Nanobody edits against a Rieske-like protein from Ferrimonas balearica

The nanobody covers a surface of short strand segments and adjoining loops on the Rieske-like [2Fe-2S] domain-containing protein of Ferrimonas balearica, where aliphatic side chains lie among polar and charged ones. All structures here are predictions, and each effect reflects a computed assessment of the interface, not a measurement.

Target sequence: MPWIPLPPADLPSLPNHLQLSQTFPDLLLYQDPYSHRLYAMHNRNPLNLAEALMDGVVVHLGEHPVLAIADAHFALATGDCLELPAMALPVVPTRRWQQQMEIYLPSH

Starting nanobody sequence: DVQLQASGGGSVQAGGSLRLSCVASQNLSNFPSTGWYRQVPGSQRERVALIYGDLIGYAGSVEGRFTISRDNAKNSIYLQMNNLKPEDSAVYYCRAAEYDEYWGQGTQVTVSS

Backbone model:
């Protein structure tokens, strides 16, 4: 089953930054302090730069969070890069199921 | 689940204009990302324009010539294409996305010299 419960200890608390999951290697997490929606992605910088995704700052454009890094802006909902159409964050779907946060990680 | 219906394609001479429309079967305000992509046979689909929240982005090859817009009251996304060039010839697809992405069926744009 590809939907996996996220342990409560892994829930991120930083309001403007991604946090590395303690349980799942290479998983970055952000919980929107306004909507409480959980966002997840693999820790792979699509810009092929040495700069880590964790160095980026999450900002809100209206109700929608974006990751600002290296003069690029990535939509957290879809991974789309606003400046470079060929680039995208490797987003991981999330859901709330029976009051538990879950992430979609295929059996790999 | 949303259905997208793209229209407005056609044949024009270089320098002409076309306006593409994409009508969604449900409320577009549920989709933070909407955009237009294009594809020529044998190539990968490329993004032409994107709306995400209040931000709009264009491919460099169309910036200044194309304008994307969204009308939530009509559940529609538009692409105004001015000063068309032969290299703009492609099938144009609209996209709406949140986690899952949904695509229109495409509309052909053909620009002759």
């Amino acid at each position: 089953m590809p939907w996996i419960p996220l342990p409560p200890a892994d829930l991120p608390s930083l309001p403007n930054h991604l946090q590395l999951s303690q349980t799942f290697p290479d998983l970055l997490l952000y919980q929107d302090p306004y909507s409480h929606r959980l966002y997840a992605m693999h820790n792979r910088n699509p810009l092929n730069l040495a700069e880590a995704l964790m160095d980026g700052v999450v900002v809100h454009l209206g109700e929608h969070p974006v990751l600002a890094i290296a003069d690029a802006h990535f939509a957290l909902a879809t991974g789309d890069c606003l400046e470079l159409p060929a680039m995208a964050l490797p987003v991981v779907p999330t859901r709330r199921w029976q009051q538990q946060m879950e992430i979609y990680l295929p059996s790999h | 689940d949303v259905q997208l219906q793209a229209s407005g394609g056609g044949s024009v001479q270089a320098g002409g204009s076309l306006r593409l429309s994409c009508v969604a079967s449900q409320n577009l305000s549920n989709f933070p990302s909407t955009g237009w992509y294009r594809q020529v046979p044998g190539s990968q689909r490329e993004r032409v324009a994107l709306i995400y929240g209040d931000l709009i982005g264009y491919a460099g090859s169309v910036e200044g010539r194309f304008t994307i817009s969204r009308d939530n009251a009509k559940n529609s996304i538009y692409l105004q294409m001015n000063n068309l060039k032969p290299e703009d010839s492609a099938v144009y697809y609209c996209r709406a996305a949140e986690y899952d992405e949904y695509w229109g069926q495409g509309t052909q744009v053909t620009v002759s010299s």

Numbering runs sequentially along each chain and follows no antibody scheme. Every edit is in the binder, and each candidate is compared with the parent sequence, the best design up to that point.

The first candidate carries Y99D in CDR3, and the predicted effect is negative. Binder Tyr99 lies against the target's Arg37 and Pro93 and hydrogen-bonds to Arg37 and Thr94. With aspartate, the complex cannot be placed reliably. A charge complementary to Arg37 is apparently no substitute for the ring's reach and surface.

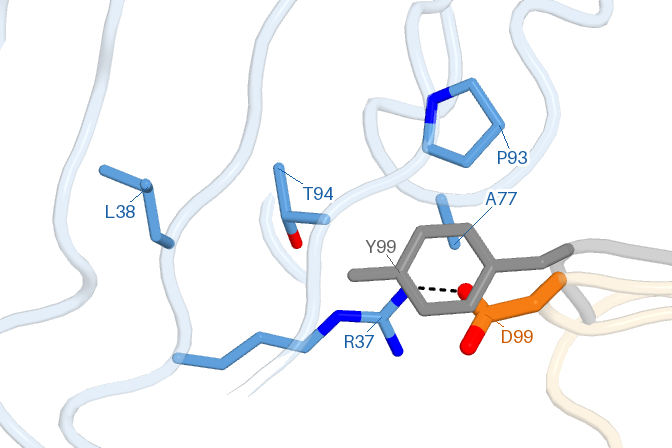
Y99D near target Arg37, Pro93 and Thr94, with the old side chain gray, the new one orange and target residues blue. Only one of the repeated predictions is pictured each time, with dashes for its possible hydrogen bonds; only those that persist from model to model count as bonds in the text.

P32Q, in CDR1, is disfavored by the calculation. The proline rests against target His64 and Ala77, while the glutamine version has no dependable binding geometry. A flexible polar residue may give up both a compact contact and proline's restraint on the loop.

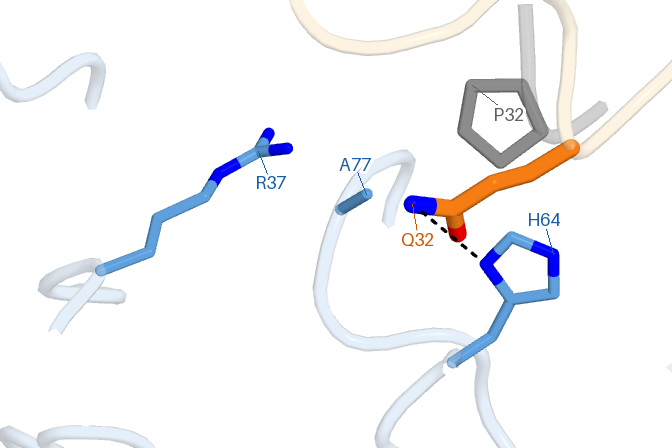
P32Q with target Arg37, His64 and Ala77.

With I56P and G57Y together in CDR2, predicted binding is improved. Position 56 makes no lasting target contact as either residue. Gly57 only grazes target Leu82, whereas Tyr57 lies against it. Binder Tyr52 also gains contact with Leu82, while binder Leu55 leaves target Leu61 and Leu82. Aromatic cover for the leucine is a plausible cause, but the two edits are not separated. Both enter the parent sequence.

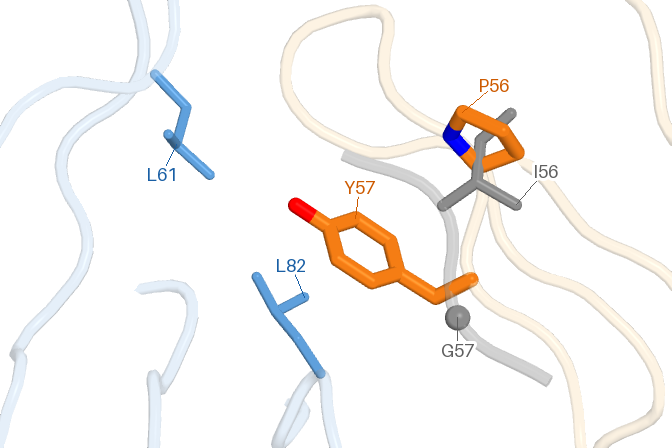
I56P and G57Y with target Leu61 and Leu82.

For Y52F, also in CDR2, the predicted effect is positive. Tyr52 touches target His64, Val66, Ala75 and Leu82 and hydrogen-bonds to the backbone of Pro65. Phenylalanine gives up that bond, keeps the other contacts and adds Leu61. This largely nonpolar patch seems to suit a ring without a hydroxyl, and the edit is kept.

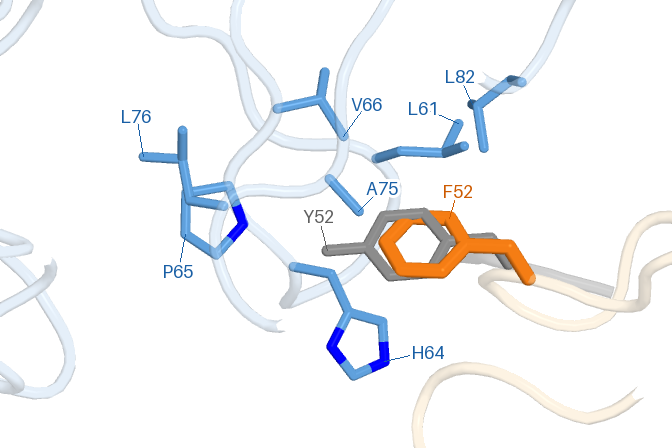
Y52F among target Leu61, His64, Pro65, Val66, Ala75 and Leu82.

Pairing P32R with R95F greatly reduces predicted binding. In the parent sequence, Pro32 only skims target His64, Ala77 and Thr78, and Arg95 of CDR3 forms a salt bridge with target Asp80. The candidate has no reliable placement. Phenylalanine cannot make that bridge, but either edit could be responsible.

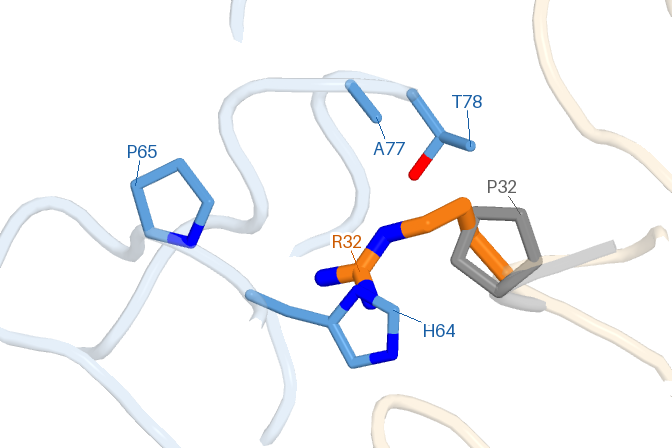
P32R, laid onto the earlier design's pose, with target His64, Pro65, Ala77 and Thr78.

R95S alone is strongly disfavored by the calculation. Serine has neither the length nor the charge to replace arginine opposite target Asp80, and the docking becomes uncertain. This single edit suggests that the salt bridge anchors the interface.

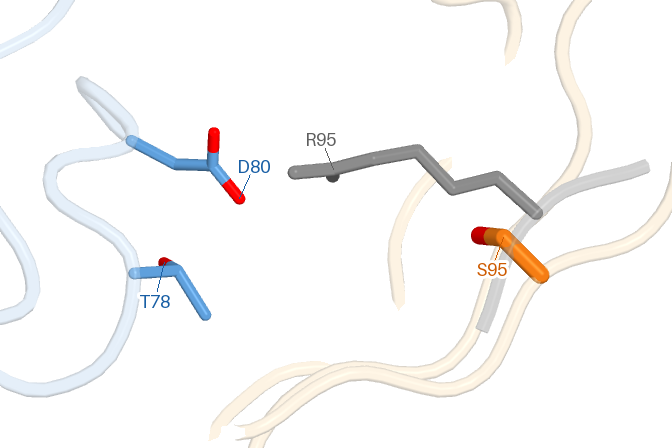
R95S with target Thr78 and Asp80.

G53V, in CDR2, has a large positive predicted effect. Glycine makes only glancing contact with target His64, while valine sits against target Leu61. Elsewhere, binder Leu50 meets target Leu82, and binder Tyr99 gains contact and a hydrogen bond with target Tyr39. Three binder-to-target links disappear: the Ser33 hydrogen bond to Asp80, the Glu98 salt bridge to Arg37 and the Tyr99 contact with Pro93. Better nonpolar fit, perhaps with a small reseating of the binder, appears to outweigh these losses. Val53 joins the parent sequence.

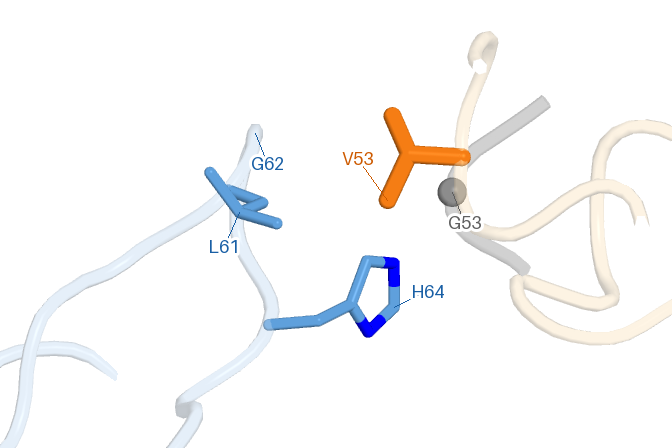
G53V with target Leu61, Gly62 and His64.

Predicted binding falls sharply with F52Q. Phe52 spans target Leu61, Val66, Ala75 and Leu82, and with glutamine no trustworthy complex emerges. An amide probably covers these hydrocarbon side chains poorly and finds few hydrogen-bond partners among them.

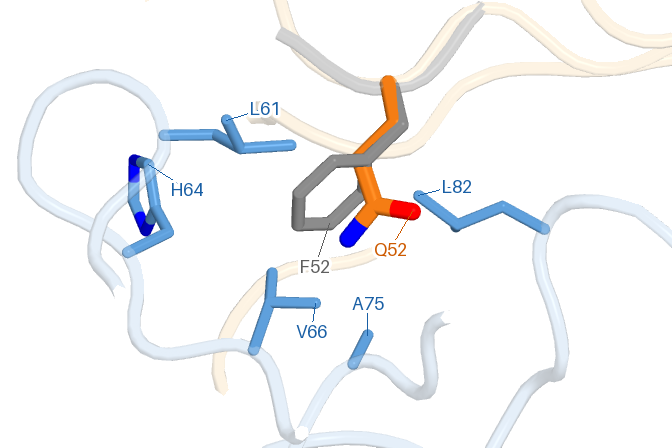
F52Q, laid onto the earlier design's pose, with target Leu61, Val66, Ala75 and Leu82.

The combination of F52Y and R95F is heavily disfavored in the calculation. Tyr52 keeps the same four target contacts as phenylalanine. Phe95 loses the salt bridge and finds no stable partner, while binder Glu101 comes close to target Asp80, acid beside acid. The contacts point toward position 95, though the restored hydroxyl may also cost something.

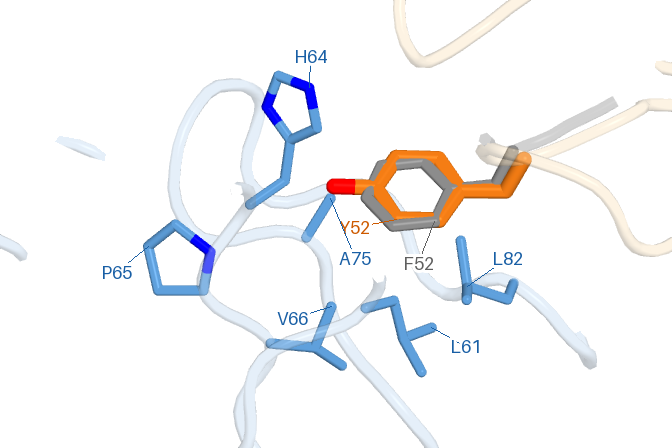
F52Y with target Leu61, Val66, Ala75 and Leu82.

For R95A, the predicted effect is strongly negative. Alanine has no sustained target contact, binder Glu101 again approaches target Asp80, and binder Leu50 leaves target Leu82. The arginine may therefore both pair with Asp80 and offset the binder's own nearby negative charge.

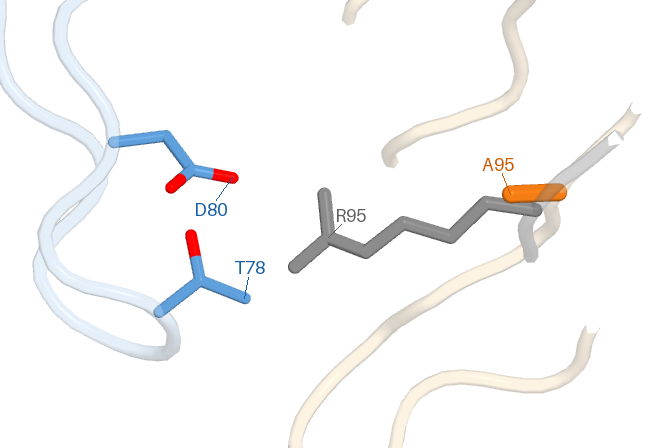
R95A with target Thr78 and Asp80.

Y58G, in CDR2, leaves predicted binding essentially unchanged. The tyrosine only brushes target Glu83, and glycine is similarly marginal against Glu83 and Pro85. This ring seems to add little to the interface. The parent sequence stays as it is.

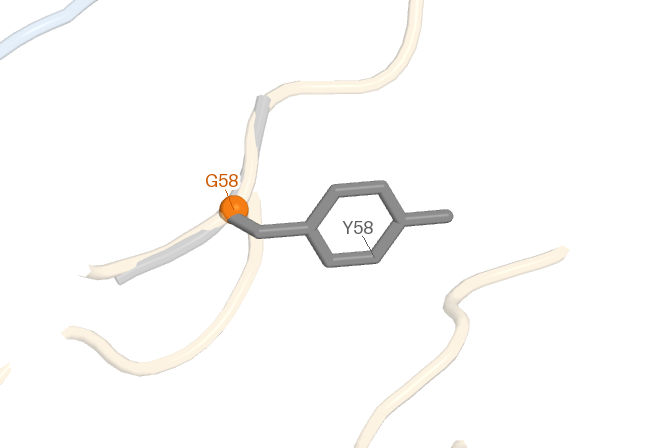
Y58G, with no target residue close enough to be drawn.

When F52L accompanies Y99F, predicted binding is much reduced. Leu52 retains target Val66, Ala75 and Leu82 but misses Leu61. Tyr99 lies against target Arg37, Tyr39 and Ala77, whereas Phe99 loses the Tyr39 hydrogen bond and only grazes Arg37, Ala77 and Thr94. New links from binder Ser33, Val53 and Leu55 to target Asp80, His64 and Leu61, respectively, do not compensate. Both edited sites lose contacts, so neither can be singled out.

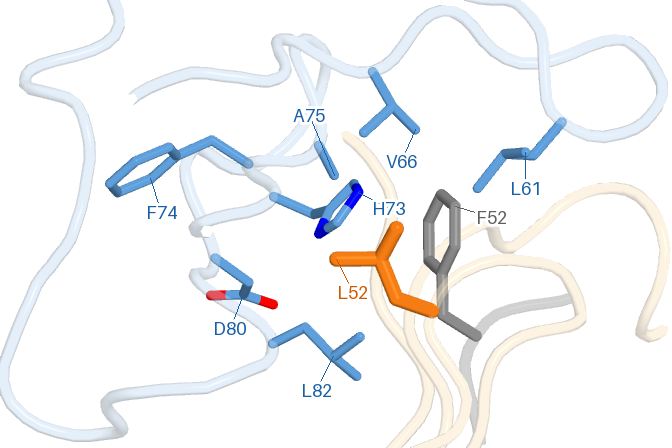
F52L with target Leu61, Val66, Ala75 and Leu82.

The calculation strongly disfavors L50K in CDR2. Binder Leu50 rests on target Leu82, and the lysine version cannot be docked with confidence. Although target Asp80 is nearby, placing a charge at this nonpolar contact probably costs more than any attraction returns.

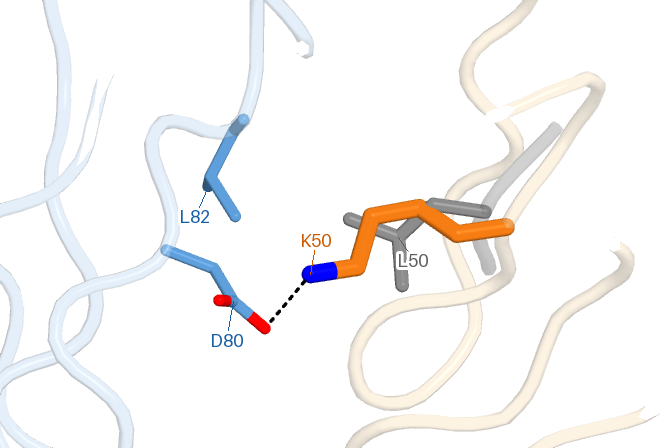
L50K with target Asp80 and Leu82.

Y57I brings a large reduction in predicted binding. Isoleucine still contacts target Leu82, so the local contact does not explain the result. Elsewhere, binder Leu50 leaves Leu82, binder Val53 shifts from target Leu61 to His64, and binder Tyr99 loses its hydrogen bond to target Tyr39. The Ser33 bond to target Asp80 and the Glu98 bridge to target Arg37 return. This largely reverses the rearrangement seen with G53V, suggesting that the broad ring helps hold the binder in its favored position.

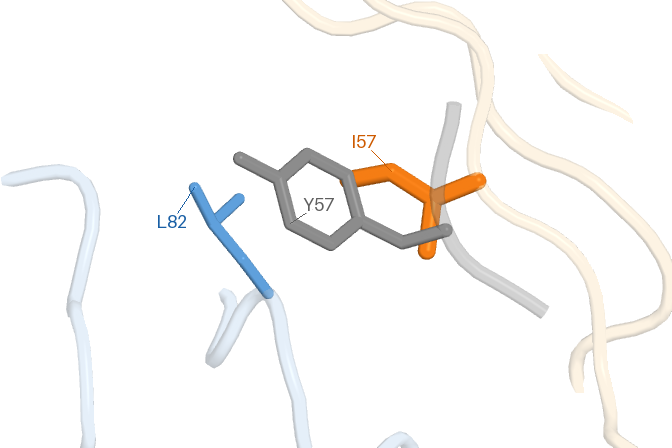
Y57I with target Leu82.

With F52K, the predicted effect is negative and large. The ring's contacts with target Leu61, Val66, Ala75 and Leu82 give way to an uncertain complex. As with glutamine, a polar tip seems ill suited to this patch, and lysine would also pay to bury its charge.

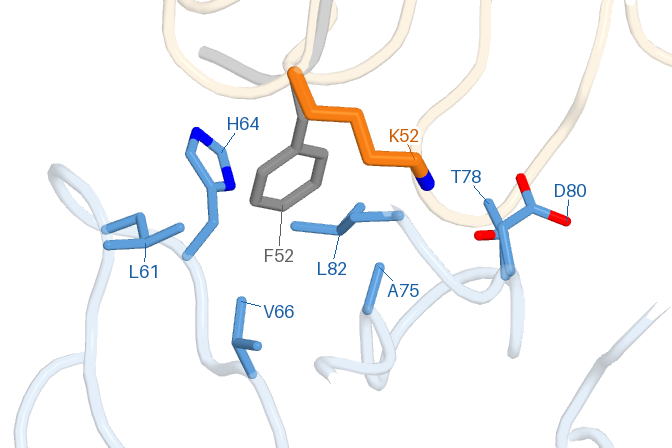
F52K, laid onto the earlier design's pose, with target Leu61, Val66, Ala75 and Leu82.

A59L, in CDR2, makes no appreciable difference to predicted binding. Leucine turns alanine's faint contact with target Pro85 into a full one, but added nonpolar surface at this spot appears to earn little. The edit is not carried forward.

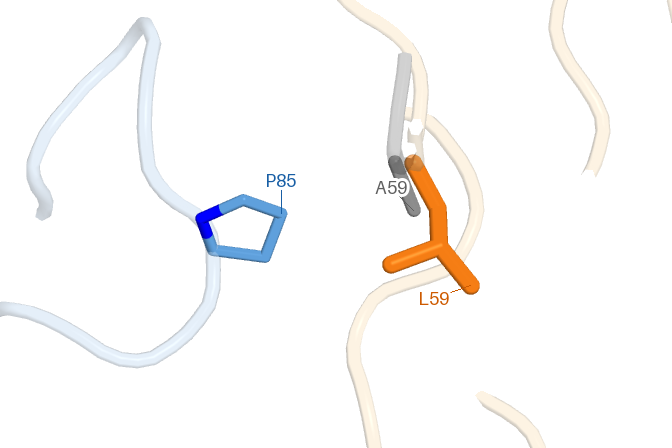
A59L with target Pro85.

E98F, in CDR3, lowers predicted binding considerably. Glu98 has only fleeting contact with target His64, Ala77 and Thr78 in the parent sequence, yet phenylalanine leaves the complex poorly defined. Those contacts do not account for the loss; the bulky ring might crowd the interface or disturb the loop.

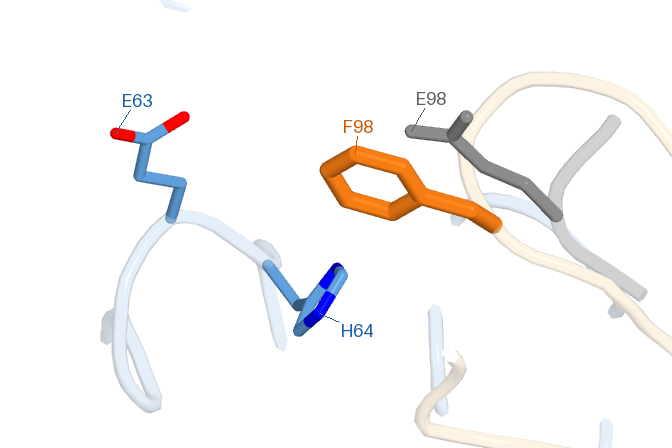
E98F with target Glu63 and His64.

R95D together with A97Q in CDR3 is strongly disfavored by the calculation. Asp95 loses the bridge to target Asp80 and holds no other contact, while Gln97 settles against target Thr78, which alanine only skims. Binder Val53 gains target His64 and Glu98 regains its bridge to target Arg37, but binder Leu50 and Tyr99 lose target Leu82 and Tyr39, respectively. The result fits the other replacements of Arg95, and the separate effect of A97Q is unknown.

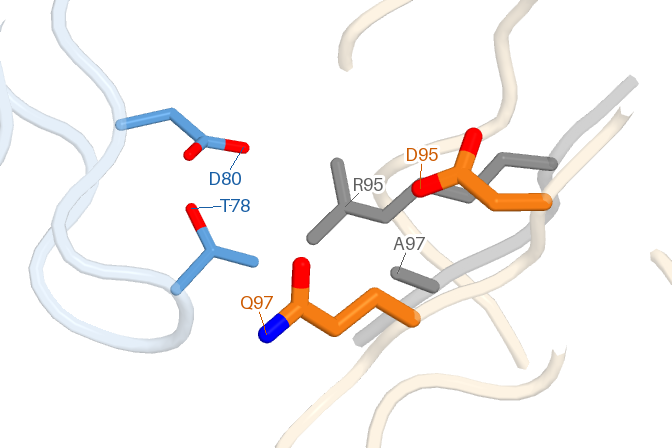
R95D and A97Q with target Thr78 and Asp80.

The best design overall carries Y52F, G53V, I56P and G57Y, all in CDR2. Its interface is confidently modelled, and its predicted binding is far better than that of the starting nanobody.

Final sequence: DVQLQASGGGSVQAGGSLRLSCVASQNLSNFPSTGWYRQVPGSQRERVALIFVDLPYYAGSVEGRFTISRDNAKNSIYLQMNNLKPEDSAVYYCRAAEYDEYWGQGTQVTVSS

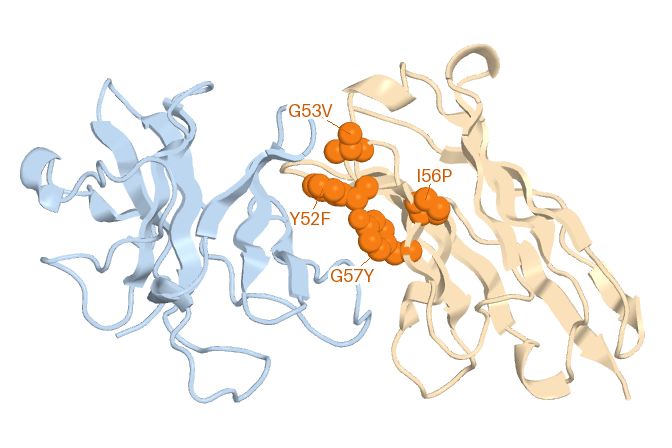
The final complex, with the target pale blue, the binder pale orange and the side chains that differ from the start as orange spheres.

Against this target, the predictions favor nonpolar cover for the patch formed by Leu61, Val66, Ala75 and Leu82. The binder supplies it with a phenylalanine ring at 52, valine at 53 against Leu61, and leucine at 50 and tyrosine at 57 against Leu82. They also favor arginine at 95 for target Asp80, tyrosine at 99 for target Arg37, Tyr39 and Ala77, and proline at 32 beside target His64. Framework Arg47 of the binder hydrogen-bonds to the backbone of target Cys81 and Leu82 and touches Pro85, though no edit tests it.

The predictions argue against any tested replacement of binder Arg95, lysine at 50, glutamine or lysine at 52, isoleucine at 57, phenylalanine at 98, aspartate at 99 and glutamine at 32. Positions 58 and 59 tolerate the edits tried without computed gain. Extra contacts, even salt bridges, do not rescue designs that weaken the nonpolar cover or the pairing with target Asp80.